# Design review: a helical minibinder against polypeptide deformylase

The starting design was an 82-residue minibinder directed at a polypeptide deformylase from the Terrabacteria group.

Starting design: FSEEELRELRRNMEKVEGIARREFGDDESPEMKKLRRAIERFEDHYEFIEGADEHGREMAYPQMRFLYRQMLRLLERLEAQR

Target: MQRTIVTDTSFLSRPSDPADPADPLDAAIAQDLKETLAAHREECVGMAANMIGEPKRVIAFVDEGLGSAITVMFNPQITAADGEYDACEGCLSLHGERHTPRFRRIEVDYTTRKGRARHATFTDWTAQIIQHEIDHCNGVLI

Modelled complex:
Amino acid sequence: MQRTIVTDTSFLSRPSDPADPADPLDAAIAQDLKETLAAHREECVGMAANMIGEPKRVIAFVDEGLGSAITVMFNPQITAADGEYDACEGCLSLHGERHTPRFRRIEVDYTTRKGRARHATFTDWTAQIIQHEIDHCNGVLI
Amino acid sequence: FSEEELRELRRNMEKVEGIARREFGDDESPEMKKLRRAIERFEDHYEFIEGADEHGREMAYPQMRFLYRQMLRLLERLEAQR
């Protein structure tokens, strides 16, 4: 179900808890996150679950490598990064744009919605989106 | 992207902004609020790109294009509601 976007910065500053795709509640959170991003697709390319009120380490993003399908990751963790640059980014939950260092190339460990462990490399725009959403999982207001 | 592409994108954004101000300046709808936000975000990225390194510029430009397309869709909705 499409969810309301959270704007409470006190809530958004809370680090999110690990999530389990085998837990029906966490699976429902992931489905709601995917549907909420799809409903905001014209203005937003990625979301973390805390943006829909669920402090769980689940992210969704538009993955141009998959024909602009929405990819969901459970417990994403960057395991390698290189090619630092300064980026300008915004968020539906926050006013204004913020500057932050990002990496051009990242390696990420994550679990899929079906519970499969994955390790993958992302570059450029997709890498920037994933880094942004992982920051939300860590309670960073970005 | 080329500097000419950036200048053209900025000119196109300014045209949409001008139409929005002239025709919908007093509008308080959700669409107009989103349109004002998209304009503000576009301007922030435009200011950022002047001082950014090469890769930062390369990442900012697609975001500006995304925002411009959002502005176009929002303006179309506003016009359809009149």

The binder met the target with its second and third helices. Helix 2 ran along the target's strand at Asp86 to Cys88 and the loop carrying Glu97. Helix 3 stretched from target Tyr85, past Trp125, to the acidic loop at Glu42 and Glu43.

All structures here were computer-generated, and every binding effect was predicted from them, not measured. Each step modified the incumbent, meaning the best design up to that point. Changes, and residues not identified as the target's, belong to the binder.

## 1. Ala38Leu

Once Ala38Leu was introduced, the predicted interaction weakened. Ala38, on helix 2, had no steady contact, and leucine only grazed target Glu42 and Glu43. Lys34 and Arg37 gained salt bridges to that loop while Gln70 and Arg73 lost contacts with it, suggesting that the added bulk shifted the fit at helix 3's expense.

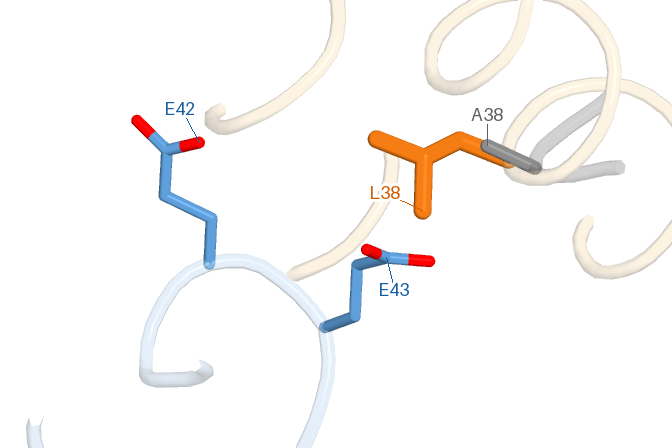
Ala38Leu beside target Glu42 and Glu43, with the old side chain gray, the new one orange and target residues blue. Throughout, dashed lines are the polar contacts of just the one model drawn; some don't hold up in repeat predictions, and the text doesn't count them.

## 2. Glu40Asp, Phe48Tyr, Arg73Glu

For Glu40Asp, Phe48Tyr and Arg73Glu, predicted affinity declined steeply from the incumbent's. The variant could not be placed reliably. Glu40 had no steady partner, but Phe48 had rested against target Asp86, Ala87, Cys88 and His99, where a hydroxyl may not fit. Arg73Glu also replaced a salt bridge to target Glu42 with potential repulsion.

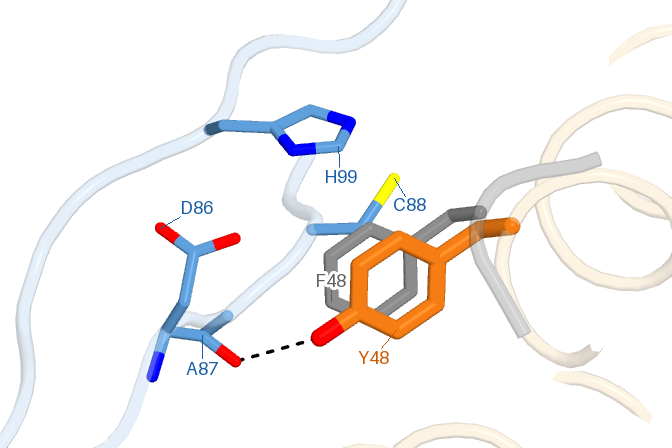
Phe48Tyr with target Asp86, Ala87, Cys88 and His99.

## 3. Arg37Met, His55Gln, Arg73Lys

According to the model, Arg37Met, His55Gln and Arg73Lys likely diminished binding greatly. No dependable complex emerged. Arg37 had hydrogen-bonded to the target backbone at Cys91 and Leu94, which methionine's side chain cannot do. His55's contacts with target Tyr85 and Arg104, and Arg73's with target Glu42, may also have suffered.

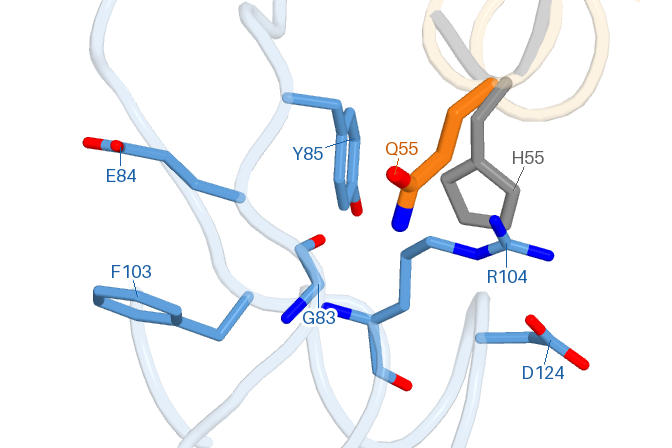
His55Gln overlaid on the earlier pose, near target Tyr85, Arg104 and Asp124.

## 4. Lys34Asn, Arg41Asn, Phe48Leu

The Lys34Asn, Arg41Asn, Phe48Leu variant was a far weaker predicted binder than the incumbent, and its placement was uncertain. Lys34 had only brushed target Glu43. Likelier causes were the loss of Arg41's salt bridge to target Glu97 and of Phe48's flat ring against the target strand.

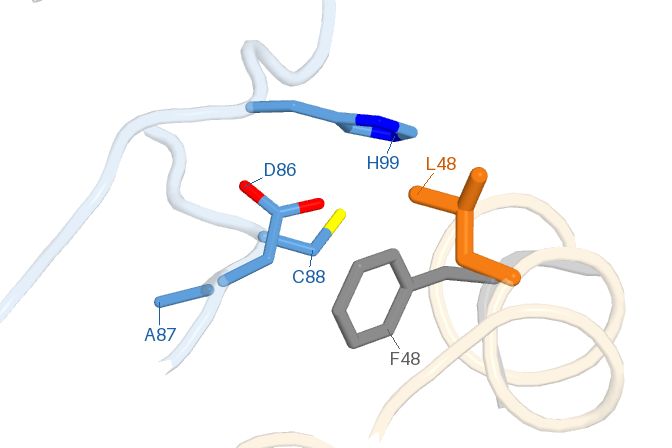
Phe48Leu overlaid on the earlier pose, with target Asp86, Ala87, Cys88 and His99.

## 5. Phe66Met

Phe66Met was roughly binding-neutral in the prediction and was not kept. On helix 3, phenylalanine had covered target Glu42, Glu43 and Val45, whereas methionine reached only Glu43. New contacts, from Met59 to target Gln128 and a hydrogen bond from Gln70 to target Glu43, may have compensated.

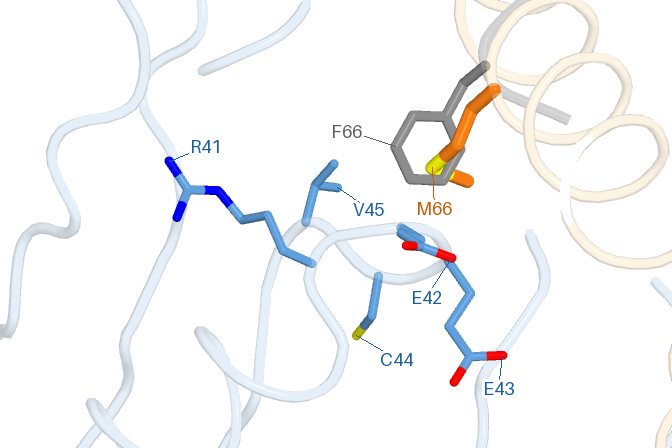
Phe66Met beside the target loop from Arg41 to Val45.

## 6. Phe48Asn, Asp53Ser, Gln63Asp

There was reason to expect that Phe48Asn, Asp53Ser and Gln63Asp made binding much weaker. No clear docking emerged. Loop residue Asp53 had been marginal, but Gln63 had touched target Trp125 and hydrogen-bonded to the backbone of target Cys88. A short acid there, and a small polar residue at 48, probably undermined the interface's center.

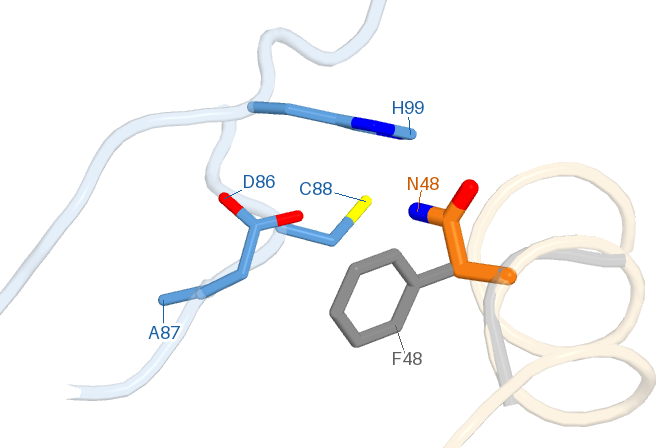
Phe48Asn superimposed on the earlier pose, with target Asp86, Ala87, Cys88 and His99.

## 7. His55Tyr, Gly56Ser, Gln70Asn

With His55Tyr, Gly56Ser and Gln70Asn in helix 3, the modelled interaction strengthened, and this variant became the incumbent. Tyr55 kept histidine's packing against target Tyr85 and Arg104, but hydrogen-bonded to target Asp124 instead of Arg104. Ser56 added a hydrogen bond to the backbone of target Asp86, which glycine had scarcely reached. Asn70 lay against target Glu42, where glutamine had met Glu43. The new hydroxyls plausibly anchored the start of the helix, although no change was tested alone.

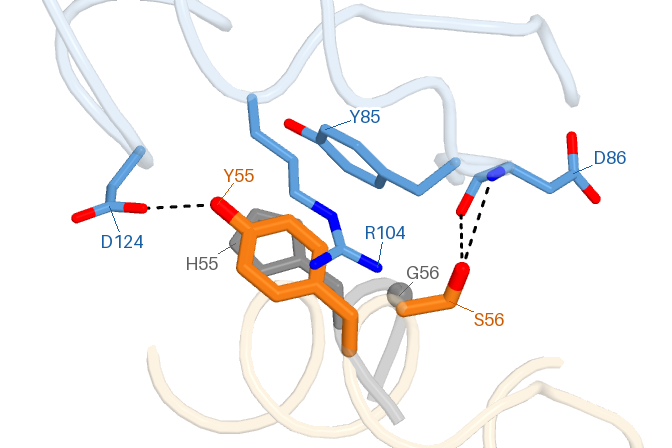
His55Tyr and Gly56Ser with target Tyr85, Asp86, Arg104 and Asp124.

## 8. Phe48Pro, Ser56Ala, Gln63His

Phe48Pro, Ser56Ala and Gln63His brought a large decline in predicted affinity from the new incumbent. The binder's position was unresolved. Proline removed the ring lying on the target strand and probably distorted helix 2. Alanine lacked the hydroxyl that had bonded to target Asp86, and histidine may have disturbed Gln63's former packing against target Trp125.

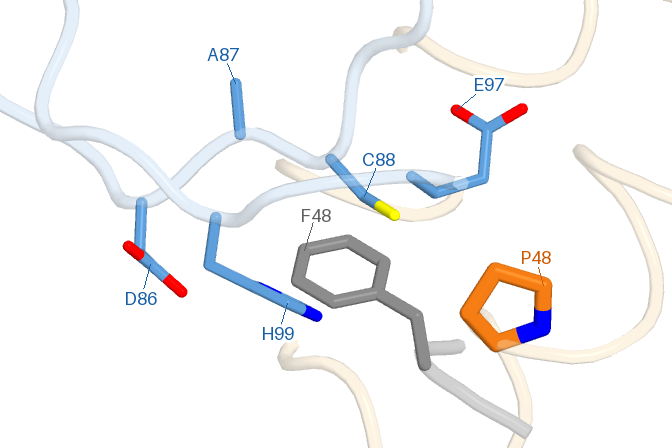
Phe48Pro with target Asp86, Ala87, Cys88, Glu97 and His99.

## 9. Tyr55Met, Phe66Pro, Arg73Asp

The model indicated that Tyr55Met, Phe66Pro and Arg73Asp likely reduced binding sharply. It offered no trustworthy arrangement. Methionine could not reproduce Tyr55's hydrogen bond to target Asp124, proline risked kinking helix 3 where Phe66 had covered the target's acidic loop, and Asp73 would have faced like-charged target Glu42.

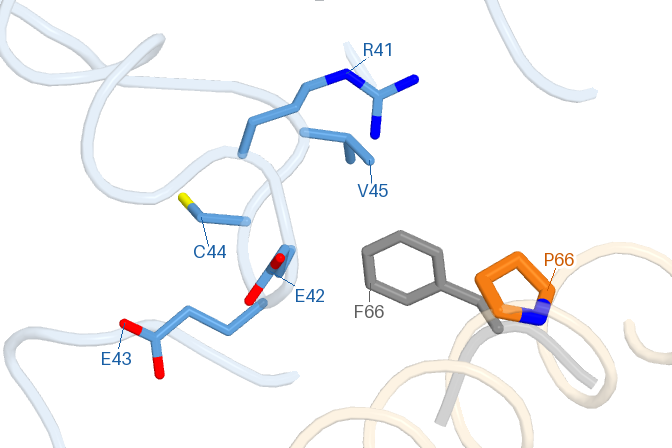
Phe66Pro overlaid on the earlier pose, beside target Arg41 to Val45.

## 10. Arg41Glu

The Arg41Glu variant was computed to be a much weaker binder than the incumbent. This helix 2 position still touched target Glu97, but a salt bridge became a close pairing of negative charges. An added contact between Phe66 and target Cys44 did not make up for it. Because the change came alone, it gave good grounds to infer that charge matters here.

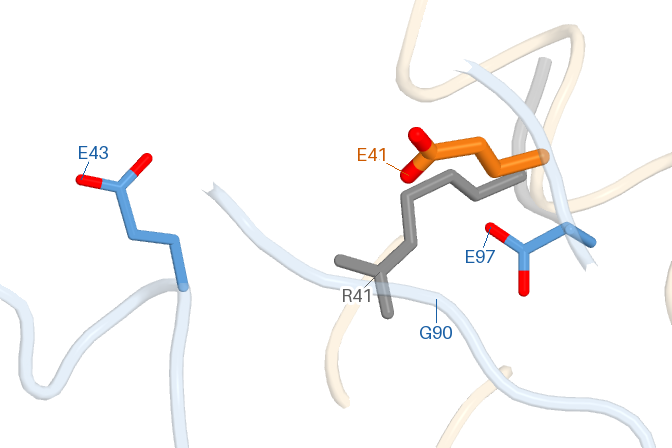
Binder change Arg41Glu with target Glu43, Gly90 and Glu97.

## 11. His45Ile, Tyr55Glu, Arg77His

Together, His45Ile, Tyr55Glu and Arg77His were a predicted loss for binding. Ile45 still touched target Cys88 but lost histidine's hydrogen bond to that backbone and its contact with target Glu97. Glu55 traded the hydrogen bond to target Asp124 for a salt bridge to target Arg104. His77 hardly reached target Glu42, arginine's former salt-bridge partner. The losses apparently outweighed the gains, which included new helix 2 contacts with target Glu43.

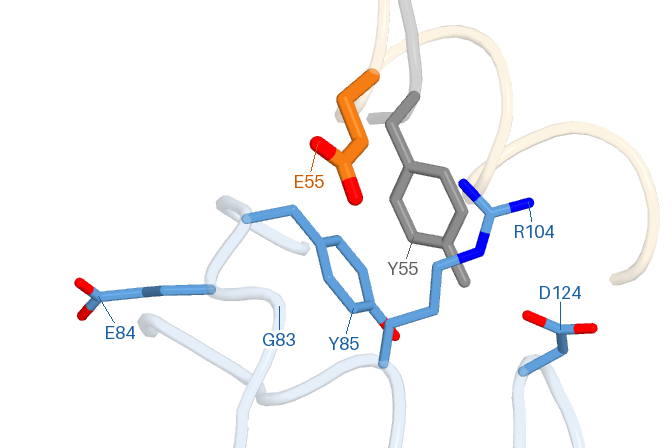
Tyr55Glu near target Tyr85, Arg104 and Asp124.

## 12. Arg41Thr, Asp44Thr, Gln63Glu

Arg41Thr, Asp44Thr and Gln63Glu were expected to make binding far weaker. Both threonines stayed against target Glu97, but position 41 now offered a hydrogen bond in place of a salt bridge. Glu63 retained contact with target Trp125 while bringing negative charge near target Glu97. As in step 10, repulsion was a plausible cause.

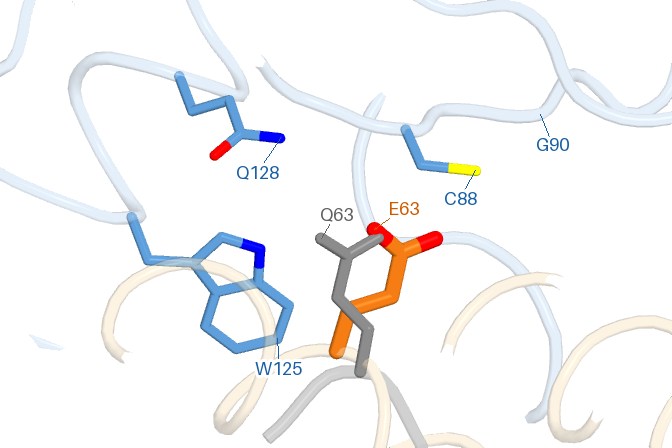
Gln63Glu with target Cys88, Gly90, Trp125 and Gln128.

## 13. Pro62Ile

Once Pro62Ile was introduced, the predicted interaction strengthened, and the change was carried forward. Proline had made no steady contact, whereas isoleucine settled against target Trp125, which Met59 ceased to touch. A branched hydrocarbon suits an indole ring, and removing proline may also have steadied helix 3. The gain came despite Asp44's charge now lying close to target Glu97.

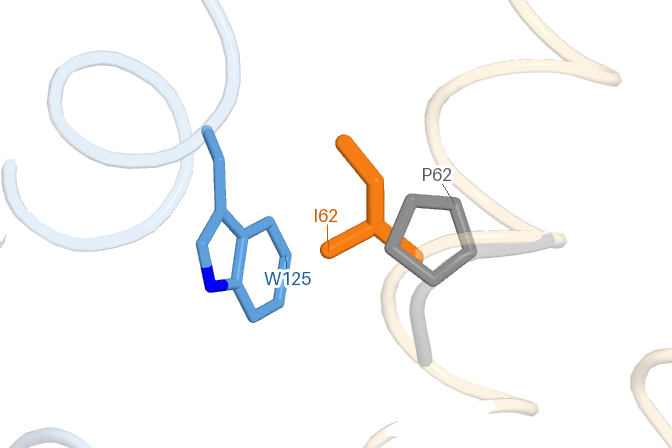
Pro62Ile beside target Trp125.

## 14. Arg37Gln, Arg41Tyr, Phe48Arg

With Arg37Gln, Arg41Tyr and Phe48Arg, computed affinity fell far below the incumbent's. No convincing binding mode remained. The original helix 2 residues had supplied a hydrogen bond to the backbone of target Cys91, the salt bridge to target Glu97 and aromatic packing against the target strand. Losing any of these could have contributed.

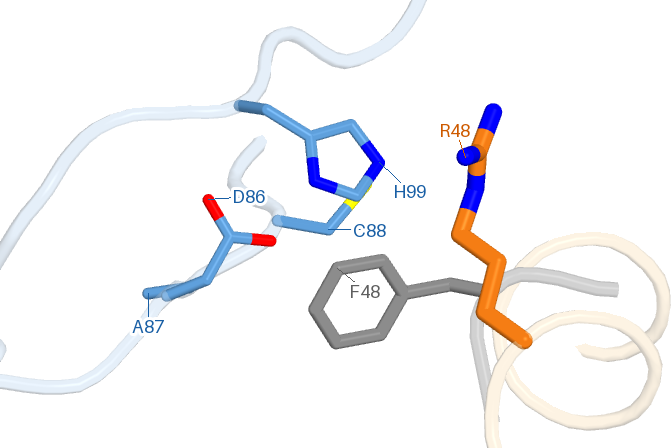
Phe48Arg with target Asp86, Ala87, Cys88 and His99.

## 15. Tyr68Ala

By the model's account, Tyr68Ala likely enhanced binding, and the variant became the incumbent. Neither residue at this helix 3 position made steady contact with the target. Met59 regained its packing against target Trp125, but the contacts did not clearly explain the gain, which may have come from how the binder's helices fitted together.

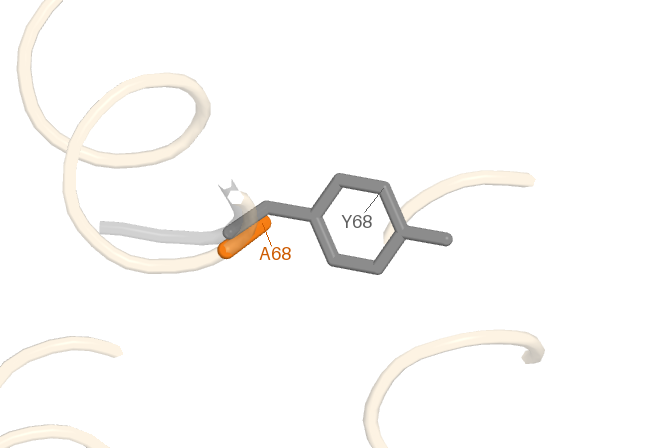
Tyr68Ala, with no target residue near enough to draw.

## 16. Glu8Arg

The Glu8Arg variant was about level with the incumbent in predicted binding and was not kept. Neither side chain engaged the target from helix 1, probably explaining why charge reversal mattered little. Asn70 gained a hydrogen bond to the backbone of target Glu42, while Met59 again left target Trp125.

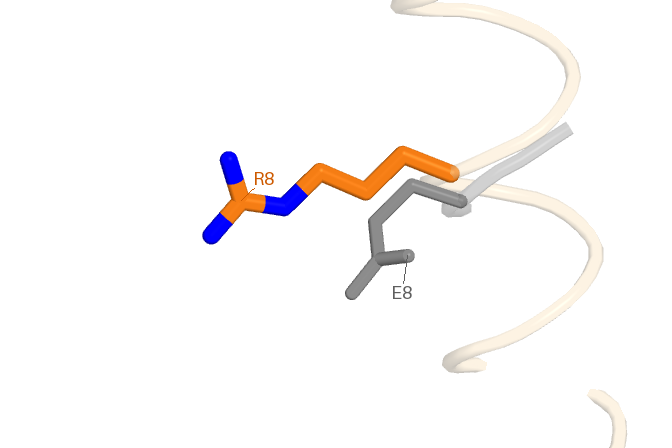
Glu8Arg, with no target residue within drawing range.

## 17. Ser56His

Ser56His was a large predicted loss for binding. This change alone left the binder without a reliable placement. Serine had hydrogen-bonded to the backbone of target Asp86, and the earlier glycine had also been accommodated, so an imidazole ring was probably too bulky this close to the strand.

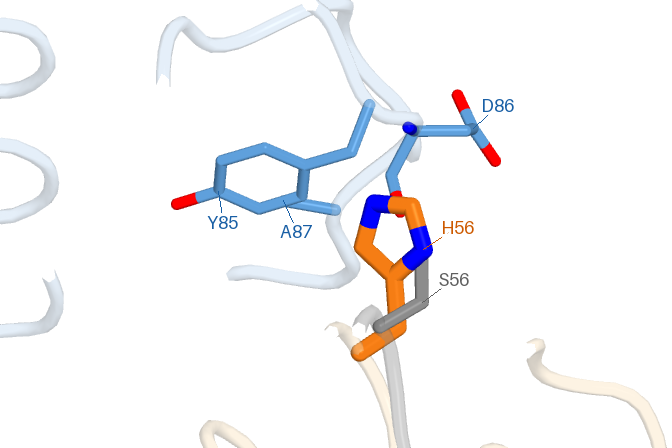
Ser56His with target Tyr85, Asp86 and Ala87.

## 18. Lys33Gln, Phe66Trp, Arg82Gln

There was reason to expect much weaker binding with Lys33Gln, Phe66Trp and Arg82Gln. The complex was poorly defined. Lys33 and Arg82 had lacked steady contacts, while Phe66 had spanned target Glu42 to Val45. Tryptophan's larger ring was therefore the leading suspect.

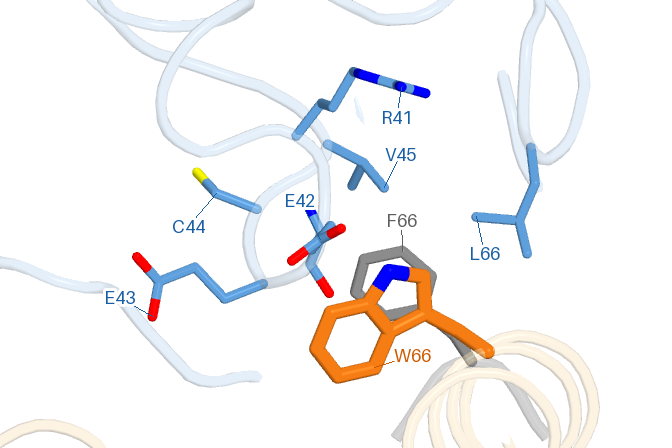
Phe66Trp overlaid on the earlier pose, with target Arg41 to Val45 and target Leu66.

## 19. Arg10Tyr, Asp53Gly, Phe66Trp

Once Arg10Tyr, Asp53Gly and Phe66Trp were introduced, the modelled interaction weakened severely. Again the binder found no assured position. Neither Arg10 in helix 1 nor loop residue Asp53 had steadily touched the target in the incumbent. A repeat with different companions strengthened the inference that tryptophan crowded the target's acidic loop, without isolating it.

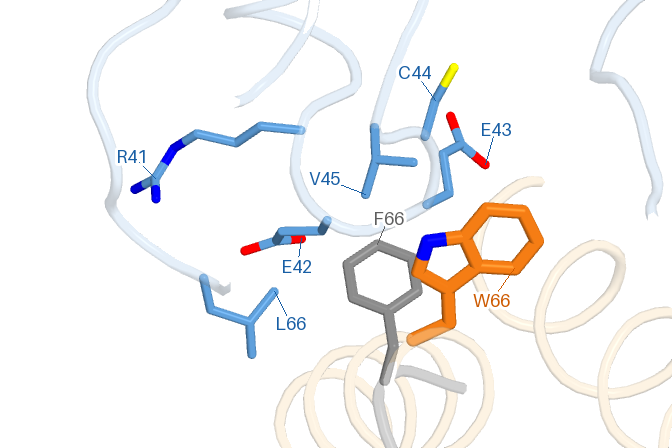
Phe66Trp superimposed on the earlier pose, near target Arg41 to Val45 and target Leu66.

## The final design and what the target wants

The best design came from step 15. It carried His55Tyr, Gly56Ser, Pro62Ile, Tyr68Ala and Gln70Asn, had a confidently modelled interface, and was predicted to bind far better than the start.

Final design: FSEEELRELRRNMEKVEGIARREFGDDESPEMKKLRRAIERFEDHYEFIEGADEYSREMAYIQMRFLARNMLRLLERLEAQR

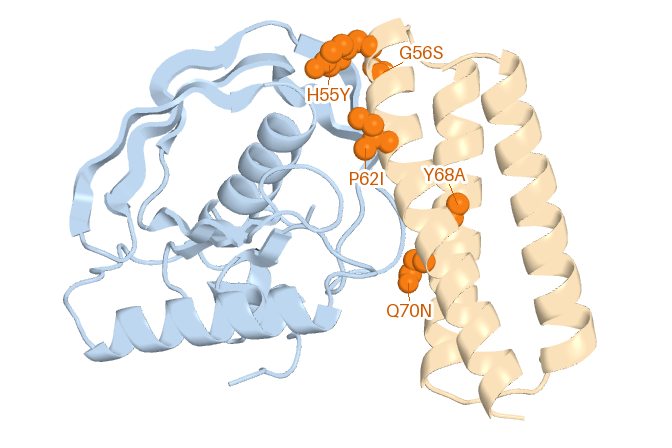
The final complex, with the target pale blue, the binder pale orange and side chains that differ from the start as orange spheres.

The predictions favored positive charge facing the target's acids, most clearly Arg41 opposite target Glu97 and, less directly, Arg73 and Arg77 opposite target Glu42. They also favored fitted hydrophobic surfaces: Phe48 on the target strand, Ile62 with Met59 at target Trp125, and Phe66 on the acidic loop, where methionine was tolerated. In the preferred design, Tyr55 hydrogen-bonded to target Asp124, while Arg37, His45, Gln63 and the small Ser56 bonded to the target backbone. Away from the contacts, alanine was preferred to tyrosine at 68.

Single changes argued against an acid at 41, histidine at 56 and leucine at 38. Combined changes suggested, with less certainty, that a binder should also keep Phe48 and avoid acids at 63 and 73, tryptophan at 66, and new prolines within the contacting helices.